# Designing a minibinder against Acidianus rhodanese

The target is rhodanese from Acidianus, possibly a single domain of it.

Target sequence: MQVIEQYVSPYYKHILSLPPSSVRKLWKSNKITLIDVRTPQEYEDHHIPGSILIPLDYLETLVEYIPKGDIAVICEHGNRAMYATYGMPHIYKGRAIHMMYGMMGWMAMGYETQSGMDKNGIIWQELLEKKGY

Starting binder sequence: EYTFSKEVIKKLDKAIKILEKHGFKLKAVLPELAVYDPDEPYLVLFFVYEHKKSGTRFAIDVFPNELYLYLQDGDLLTFEELKKAVKEAQ

This is the structural model for those sequences.
């Protein structure tokens, strides 16, 4: 087991930034839930199997529905996820991990992807309807 | 302006030489600008190397003052472990 180094905001010590290789290891071990904060179109074009789409604009509204535990926040190039995890300590009790380099890094490593819309890609709309949106 | 320490540049050169000597070629370099402190932003670089024969990919994650070496499966390596791992990827 490798020690994972953390590079996080000095204000949010419990937030980690990890490369795709480290996030994948946690994902394969069932230790982390993958939250994709991209657009529905980006998710449909390619996404990590089993990742749950919660577009960034709705993350705060829908955070209560995220399974308890550690999550990795995923965007296309890393920066939207960095911004999202920066704000997470105010709204989420579990550890939120910024996946550095995003889906670009994931694909550069040759890791698993799917195309097309699936149940995990549409559930955010159903949850918004439950809240009356 | 974004800088990397002389120590990390030497470590990066060493890692690249080990990988290239053992049949790896550069596949991708991905930048990310870390702005956790807006007064001190820094650049990080993700180097992906692919073994020409096997297709196995290793990564070098480069920070201003440190770097990290990763197997395809996510295991973090020391330089000694990298030397061993590249021979096993042959």
């Amino acid at each position: 087991m490798q020690v994972i180094e953390q590079y996080v905001s000095p204000y949010y010590k419990h937030i980690l930034s990890l490369p795709p290789s480290s996030v994948r290891k946690l994902w394969k071990s069932n230790k982390i839930t993958l939250i994709d904060v991209r657009t529905p179109q980006e998710y449909e074009d390619h996404h990590i199997p089993g990742s749950i789409l919660i577009p960034l604009d709705y993350l705060e509204t829908l955070v209560e529905y995220i399974p308890k535990g550690d999550i990795a926040v995923i965007c296309e190039h890393g920066n939207r996820a960095m911004y999202a995890t920066y704000g997470m300590p105010h709204i989420y009790k579990g550890r939120a991990i910024h996946m550095m380099y995003g889906m670009m890094g994931w694909m550069a490593m040759g890791y698993e992807t799917q195309s097309g819309m699936d149940k995990n890609g549409i559930i955010w709309q159903e949850l918004l309807e439950k809240k009356g949106y | 302006e974004y800088t990397f320490s002389k120590e990390v540049i030497k470590k990066l050169d060493k890692a690249i030489k080990i990988l290239e000597k053992h049949g790896f070629k550069l596949k991708a370099v991905l930048p990310e600008l870390a702005v956790y402190d807006p007064d001190e932003p820094y650049l990080v670089l993700f180097f992906v190397y692919e073994h020409k024969k096997s297709g196995t990919r290793f990564a070098i994650d480069v920070f201003p003052n440190e770097l990290y070496l990763y197997l395809q499966d996510g295991d973090l390596l020391t330089f000694e472990e990298l030397k061993k791992a590249v021979k096993e990827a042959q």

Every structure and binding outcome described here is a computational prediction, not a measurement.

## The binder's second and fourth strands

Candidate 1 edits the starting binder, the initial template, with Y to K at position 70 and D to E at position 75. The pair is predicted to destabilize the complex severely. In the template, Y70 on strand 4 rests against the target's P19 and S21, and D75 in a loop forms a salt bridge with the target's K25. The candidate has no reliable pose, though losing a ring beside proline is a plausible cause.

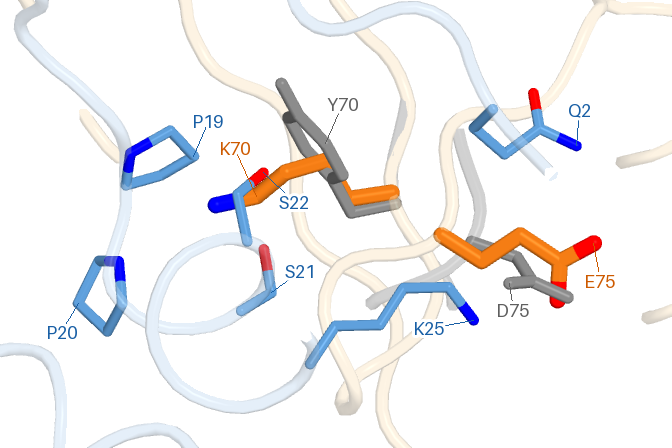
Y to K at 70 and D to E at 75, overlaid on the template's pose near target P19, S21 and K25, with old side chains gray, new ones orange and target residues blue. Throughout, dashed lines are the polar contacts of just the one model drawn; the text follows the consensus of the predictions, so the two can differ.

With F to N at position 46 and Y to A at position 68, candidate 2 is expected to hurt binding badly. F46 on strand 2 lies against the target's P19, P20, Y101 and M109, whereas Y68 only grazes target Y7. No dependable pose emerges, perhaps because a small polar amide cannot fill that largely nonpolar site.

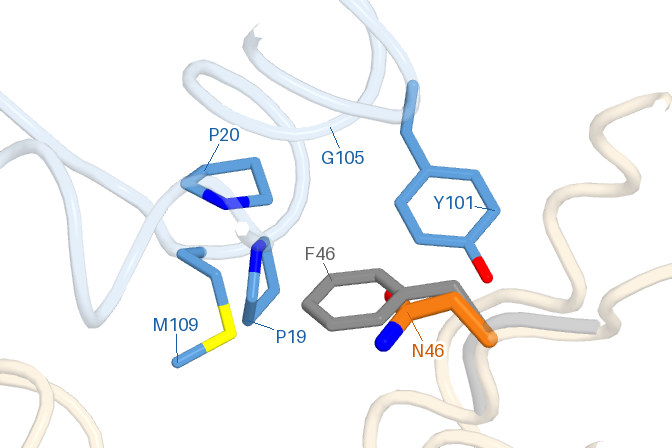
F to N at 46, overlaid on the template's pose near target P19, P20, Y101 and M109.

## The first strand and the surface around target Y101

Candidate 3 carries K to L at position 27 and E to L at position 32, and the modelled interface improves. Both sit on strand 1, and residue 27 skims the target's A108 before and after. E32 hydrogen-bonds to the target's H98 and Y101 backbone; L32 gives up those bonds, keeps contact with G78 and Y101, and adds N79 and M100. Leucine may spare the cost of burying a charge, although either edit could contribute. This candidate becomes the template.

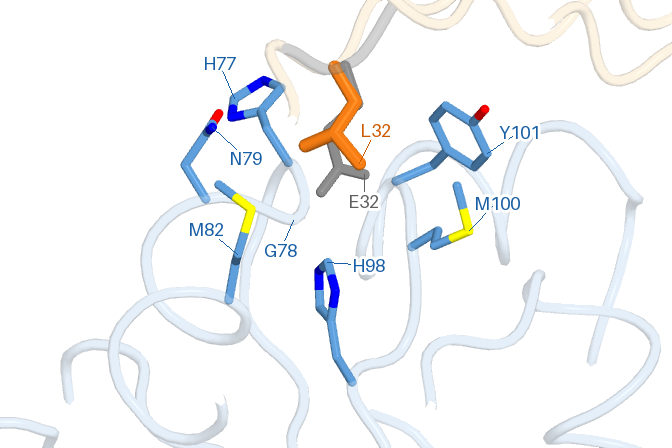
E to L at 32, with target G78, N79, H98, M100 and Y101.

P to Y at position 31, in candidate 4, is predicted to destabilize the complex. The proline hardly meets the target's Y101, and the tyrosine merely brushes Y101 and H77. Elsewhere, binder R57 stops packing against target A108. The ring gains little, and proline's backbone constraint may be missed.

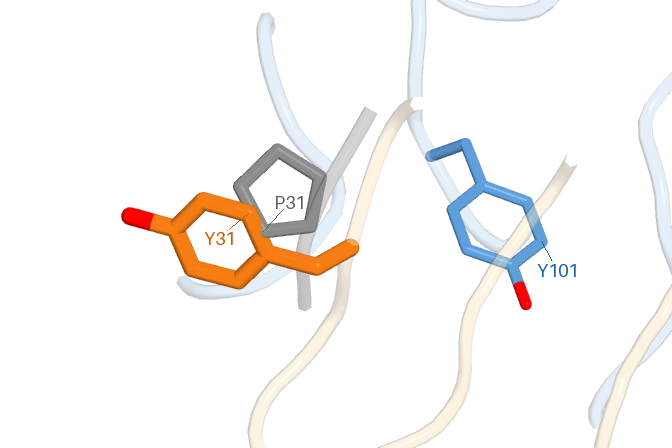
P to Y at 31, beside target Y101.

In candidate 5, L to A at position 30 and L to F at position 71 make the modelled interface deteriorate sharply. L30 spans the target's Y101 and M104, but alanine reaches only M104. Residue 71 stays marginal to target M109, while its neighbour Q72 loses its hold on that residue. Reduced cover over Y101 is a likely contributor.

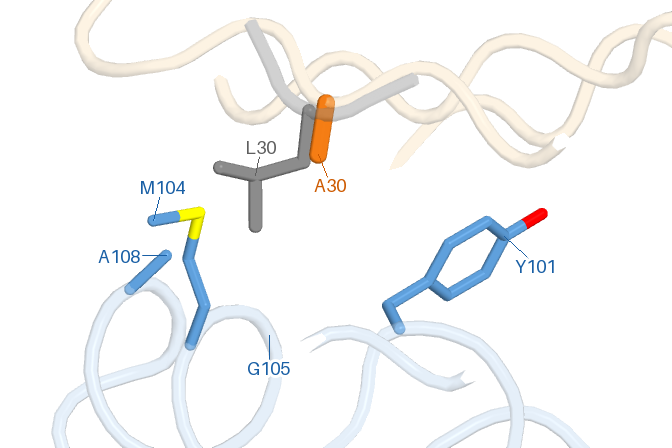
L to A at 30, with target Y101, M104, G105 and A108.

Candidate 6, L to Q at position 27, is expected to hurt. Either side chain only grazes the target's A108, though binder Q72 no longer packs against target M109. The direct contacts explain little; leucine may instead support the strand's own structure.

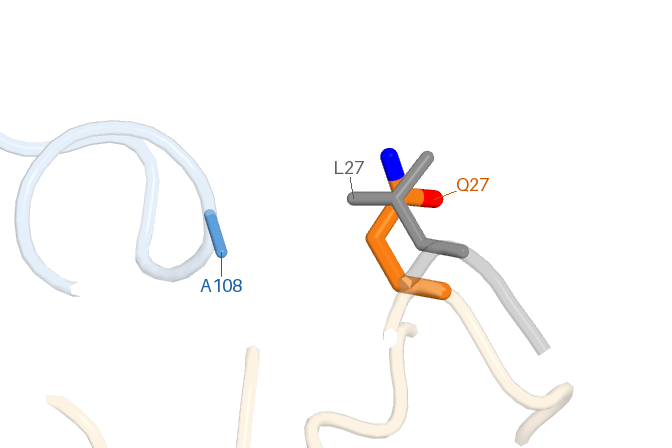
L to Q at 27, beside target A108.

For candidate 7, with L to S at position 33 and F to Y at position 63, the modelled interface deteriorates. Residue 33 remains at the fringe of the target's N79 and M82. On strand 3, Y63 keeps the phenylalanine's contact with target M100 and adds S9, but binder V35 leaves target M82. That loss may outweigh the gain, and neither edit can be singled out.

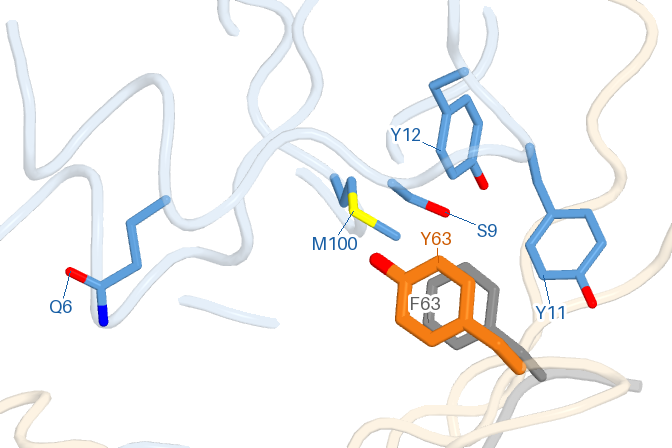
F to Y at 63, with target Q6, S9 and M100.

## The middle strands and target Y101 to M109

Candidate 8 combines F to M at position 46 with R to Y at position 57 and is predicted to destabilize the complex greatly. M46 retains the target's P20 and Y101 but trades M109 for G105. R57, on strand 3, donates hydrogen bonds to the target backbone at M107 and A108, whereas Y57 only leans on M109. Arginine suits the exposed carbonyls at a helix end, so its removal probably matters.

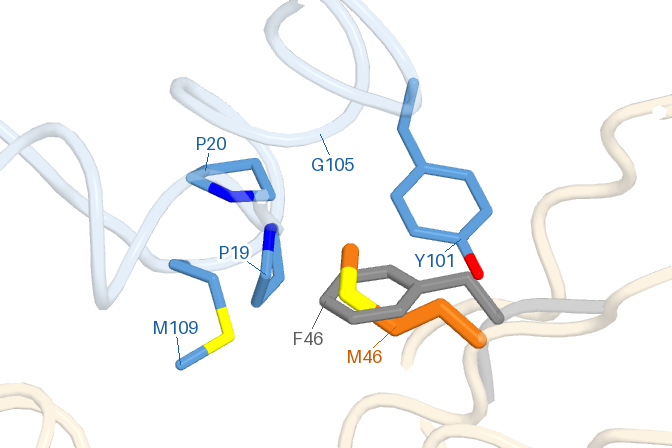
F to M at 46, with target P20, Y101, G105 and M109.

D to H at position 61 and Y to L at position 68 are expected to hurt in candidate 9. H61 packs against the target's P19, M100 and Y101 but lacks the aspartate's hydrogen bond to Y101. Residue 68 moves from target Q6 to I4. Broader packing may be a poor substitute for a well-placed acceptor.

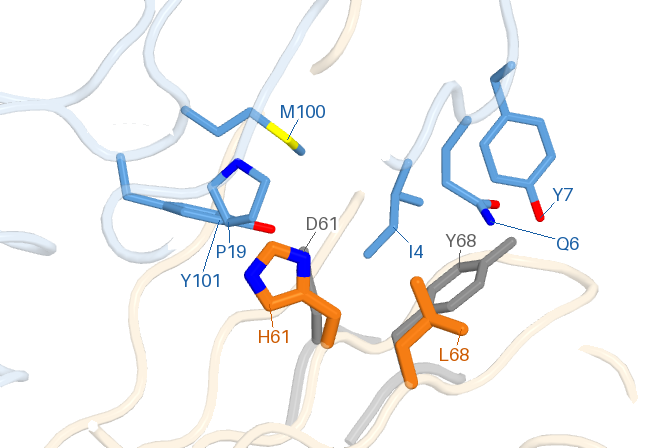
D to H at 61 and Y to L at 68, with target I4, Q6, P19, M100 and Y101.

Candidate 10 introduces L to Q at position 32 and R to W at position 57, with a strongly destabilizing predicted effect. No trustworthy pose results. The edits put a polar amide beside the target's M100 and Y101 and remove the guanidinium that bonds to its backbone; either could be responsible.

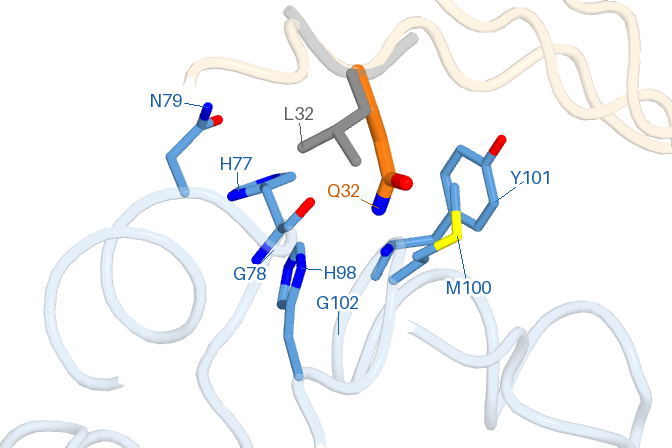
L to Q at 32, overlaid on the template's pose near target G78, N79, M100 and Y101.

The modelled interface deteriorates drastically in candidate 11, which has R to L at position 57 and L to H at position 76. The pose is again uncertain. L76, in a loop, originally touches the target's Q2, and leucine at 57 has no side-chain donor for the M107 and A108 carbonyls. Lost arginine recurs across these large setbacks, though always alongside another edit.

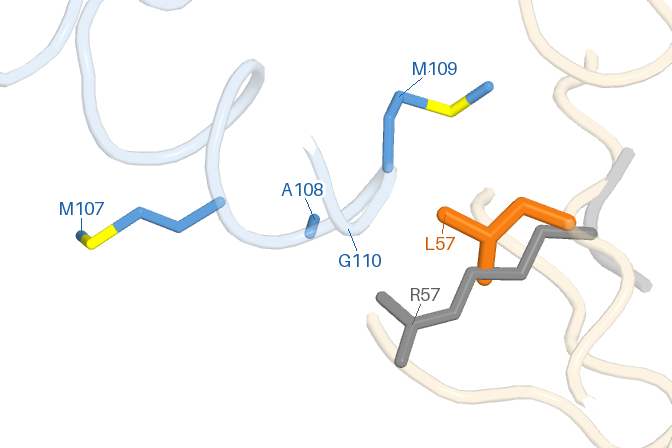
R to L at 57, overlaid on the template's pose near target M107, A108 and M109.

Candidate 12, with V to A at position 44 and V to A at position 48, is predicted to destabilize the complex. A44 largely withdraws from the target's Y101, and A48 keeps A108 but loses M109. Contacts around binder Y36 also rearrange. Methyl groups seem too short to bridge from strand 2 to this nonpolar surface.

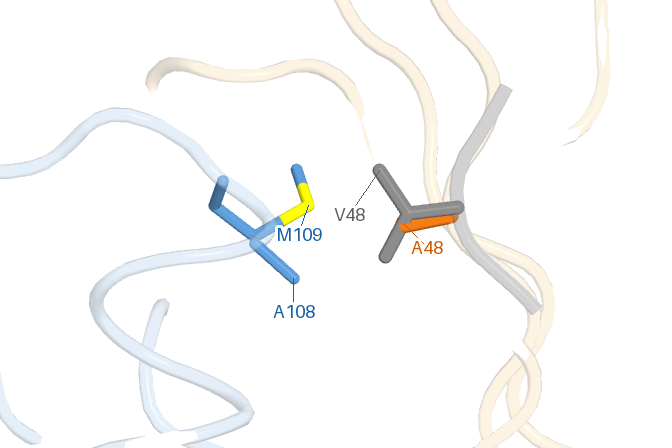
V to A at 48, with target A108 and M109.

## The outer strands and their adjoining loops

A to M at position 34, in candidate 13, is predicted to stabilize the complex. The alanine on strand 1 scarcely reaches the target's M82, whereas methionine lies against H98, and binder Y70 gains contact with target S21. The long, flexible side chain probably fills vacant space. This candidate becomes the template.

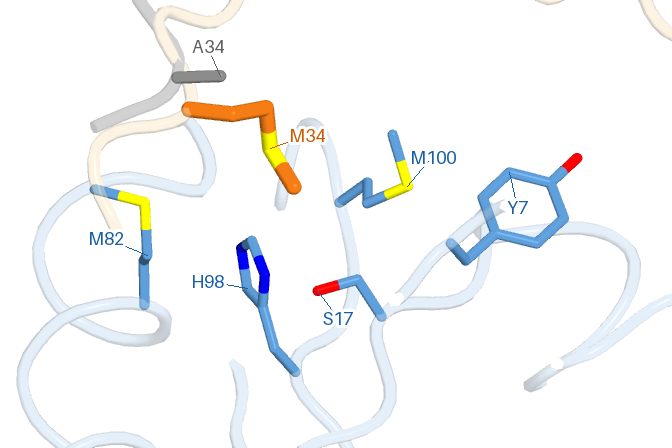
A to M at 34, with target Y7, M82, H98 and M100.

Candidate 14 makes the edit L to I at position 32, which is expected to hurt. Isoleucine holds the target's G78, M100 and Y101 but not N79, and binder V44, F46 and Y70 also shed contacts. Since the two residues are isomers, shape appears to matter: branching next to the backbone may alter how the sheet sits.

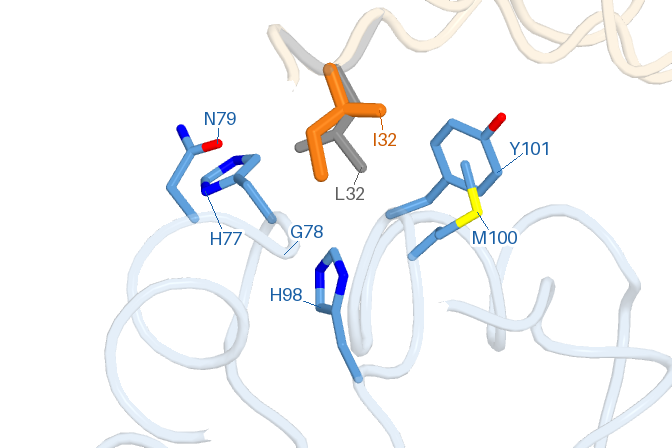
L to I at 32, with target G78, N79, M100 and Y101.

With Y to F at position 70 and D to S at position 75, candidate 15 leaves the modelled interface about as favorable as before. F70 keeps the target's P19 and S21 and adds Y7, while S75 gives up the salt bridge to K25. Unless the effects cancel, both hydroxyl and salt bridge are dispensable, which points to the lost ring as the problem in candidate 1. The template is unchanged.

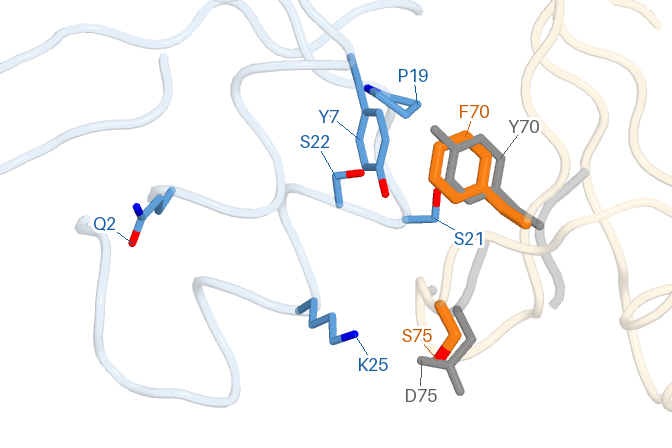
Y to F at 70 and D to S at 75, with target Y7, P19, S21 and K25.

Candidate 16, carrying L to R at position 45 and Y to Q at position 68, is predicted to destabilize the complex heavily. L45 is peripheral to the target's Y101, and R45 finds no stable partner. Q68 loses the tyrosine's hydrogen bond to target Q6. The binder shifts, pulling L32 off target G78, N79 and M100, possibly because a charge within strand 2 disturbs the fold.

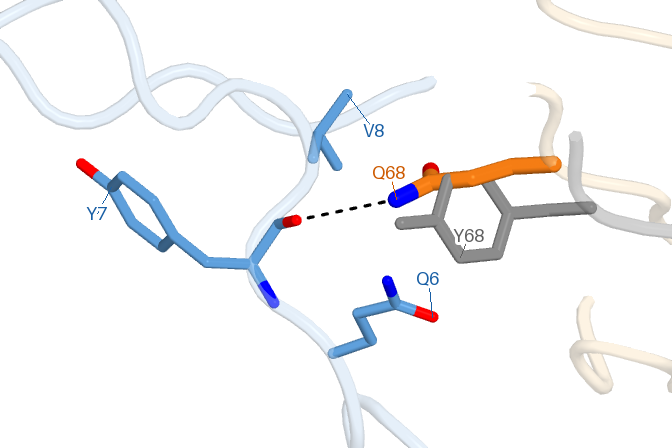
Y to Q at 68, with target Q6, Y7 and V8.

In candidate 17, Y to A at position 36 and L to F at position 71 improve the modelled interface. Y36, in a loop, packs widely and hydrogen-bonds to the target's S17, T85 and H98; A36 touches just Y7 and Y86. F71 lightly meets target M109 and Y111. Meanwhile, binder M34 and Y42 settle against target Y7, and binder Y70 bonds to target Q6. Removing bulk may let these neighbours seat better, but the two edits are not separated. This candidate becomes the template.

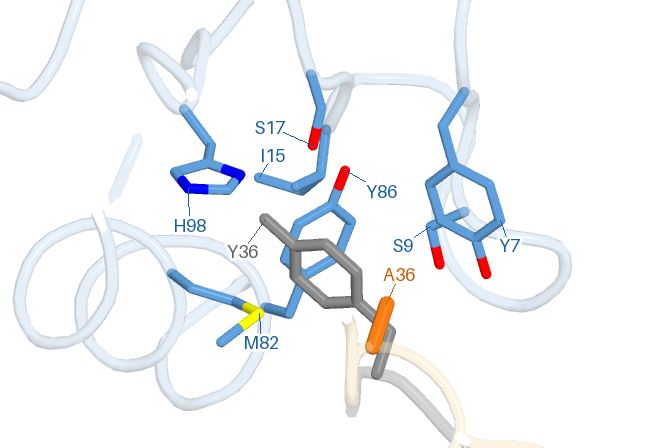
Y to A at 36, with target Y7, S17, M82, Y86 and H98.

L to H at position 33 and D to A at position 73 are expected to hurt in candidate 18. Residue 33 stays marginal to the target's N79 and M82, as does loop residue 73 to K25. However, binder M34, A36 and D37 lose contact with target Y7, Y86 and Y11, respectively, suggesting an indirect disturbance of that segment.

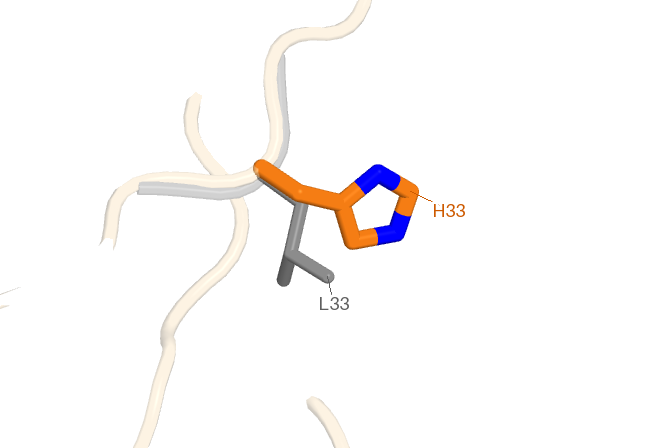
L to H at 33, with no target residue near enough to be drawn.

## The assembled interface

Candidate 17 is the best design overall, with a confidently modelled interface and far better predicted binding than the start. It carries L27, L32, M34, A36 and F71.

Final binder sequence: EYTFSKEVIKKLDKAIKILEKHGFKLLAVLPLLMVADPDEPYLVLFFVYEHKKSGTRFAIDVFPNELYLYFQDGDLLTFEELKKAVKEAQ

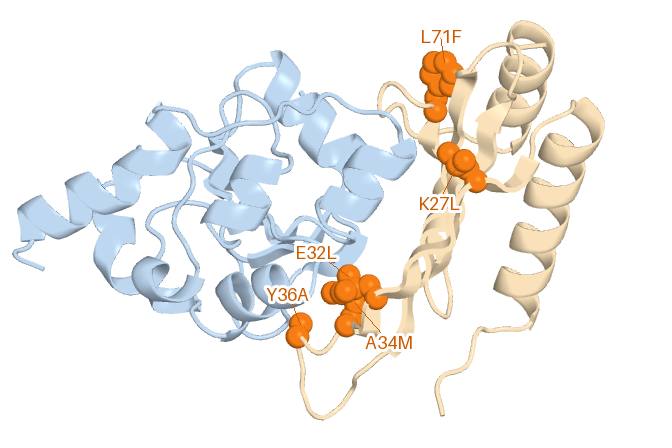
The final complex, with the target pale blue, the binder pale orange and side chains that differ from the start as orange spheres.

The predictions favor nonpolar cover over the target's M100, Y101, M104 and M109, supplied by binder L30, L32, V44, F46 and V48. They also favor methionine at binder position 34 against target H98, and an aromatic ring at 70 against target P19 and S21. The polar groups that appear worth keeping are binder R57, facing the target's A108 backbone, and binder D61, bonding to target Y101. Binder A36 with F71 is favored as a pair, while the salt bridge to target K25 seems optional.

The predictions argue against shrinking the central nonpolar side chains, placing isoleucine or polar residues at 32, or replacing R57. Lightly contacting binder positions such as 27, 31, 33 and 45 also call for care. Many of these preferences rest on paired edits and remain inferences.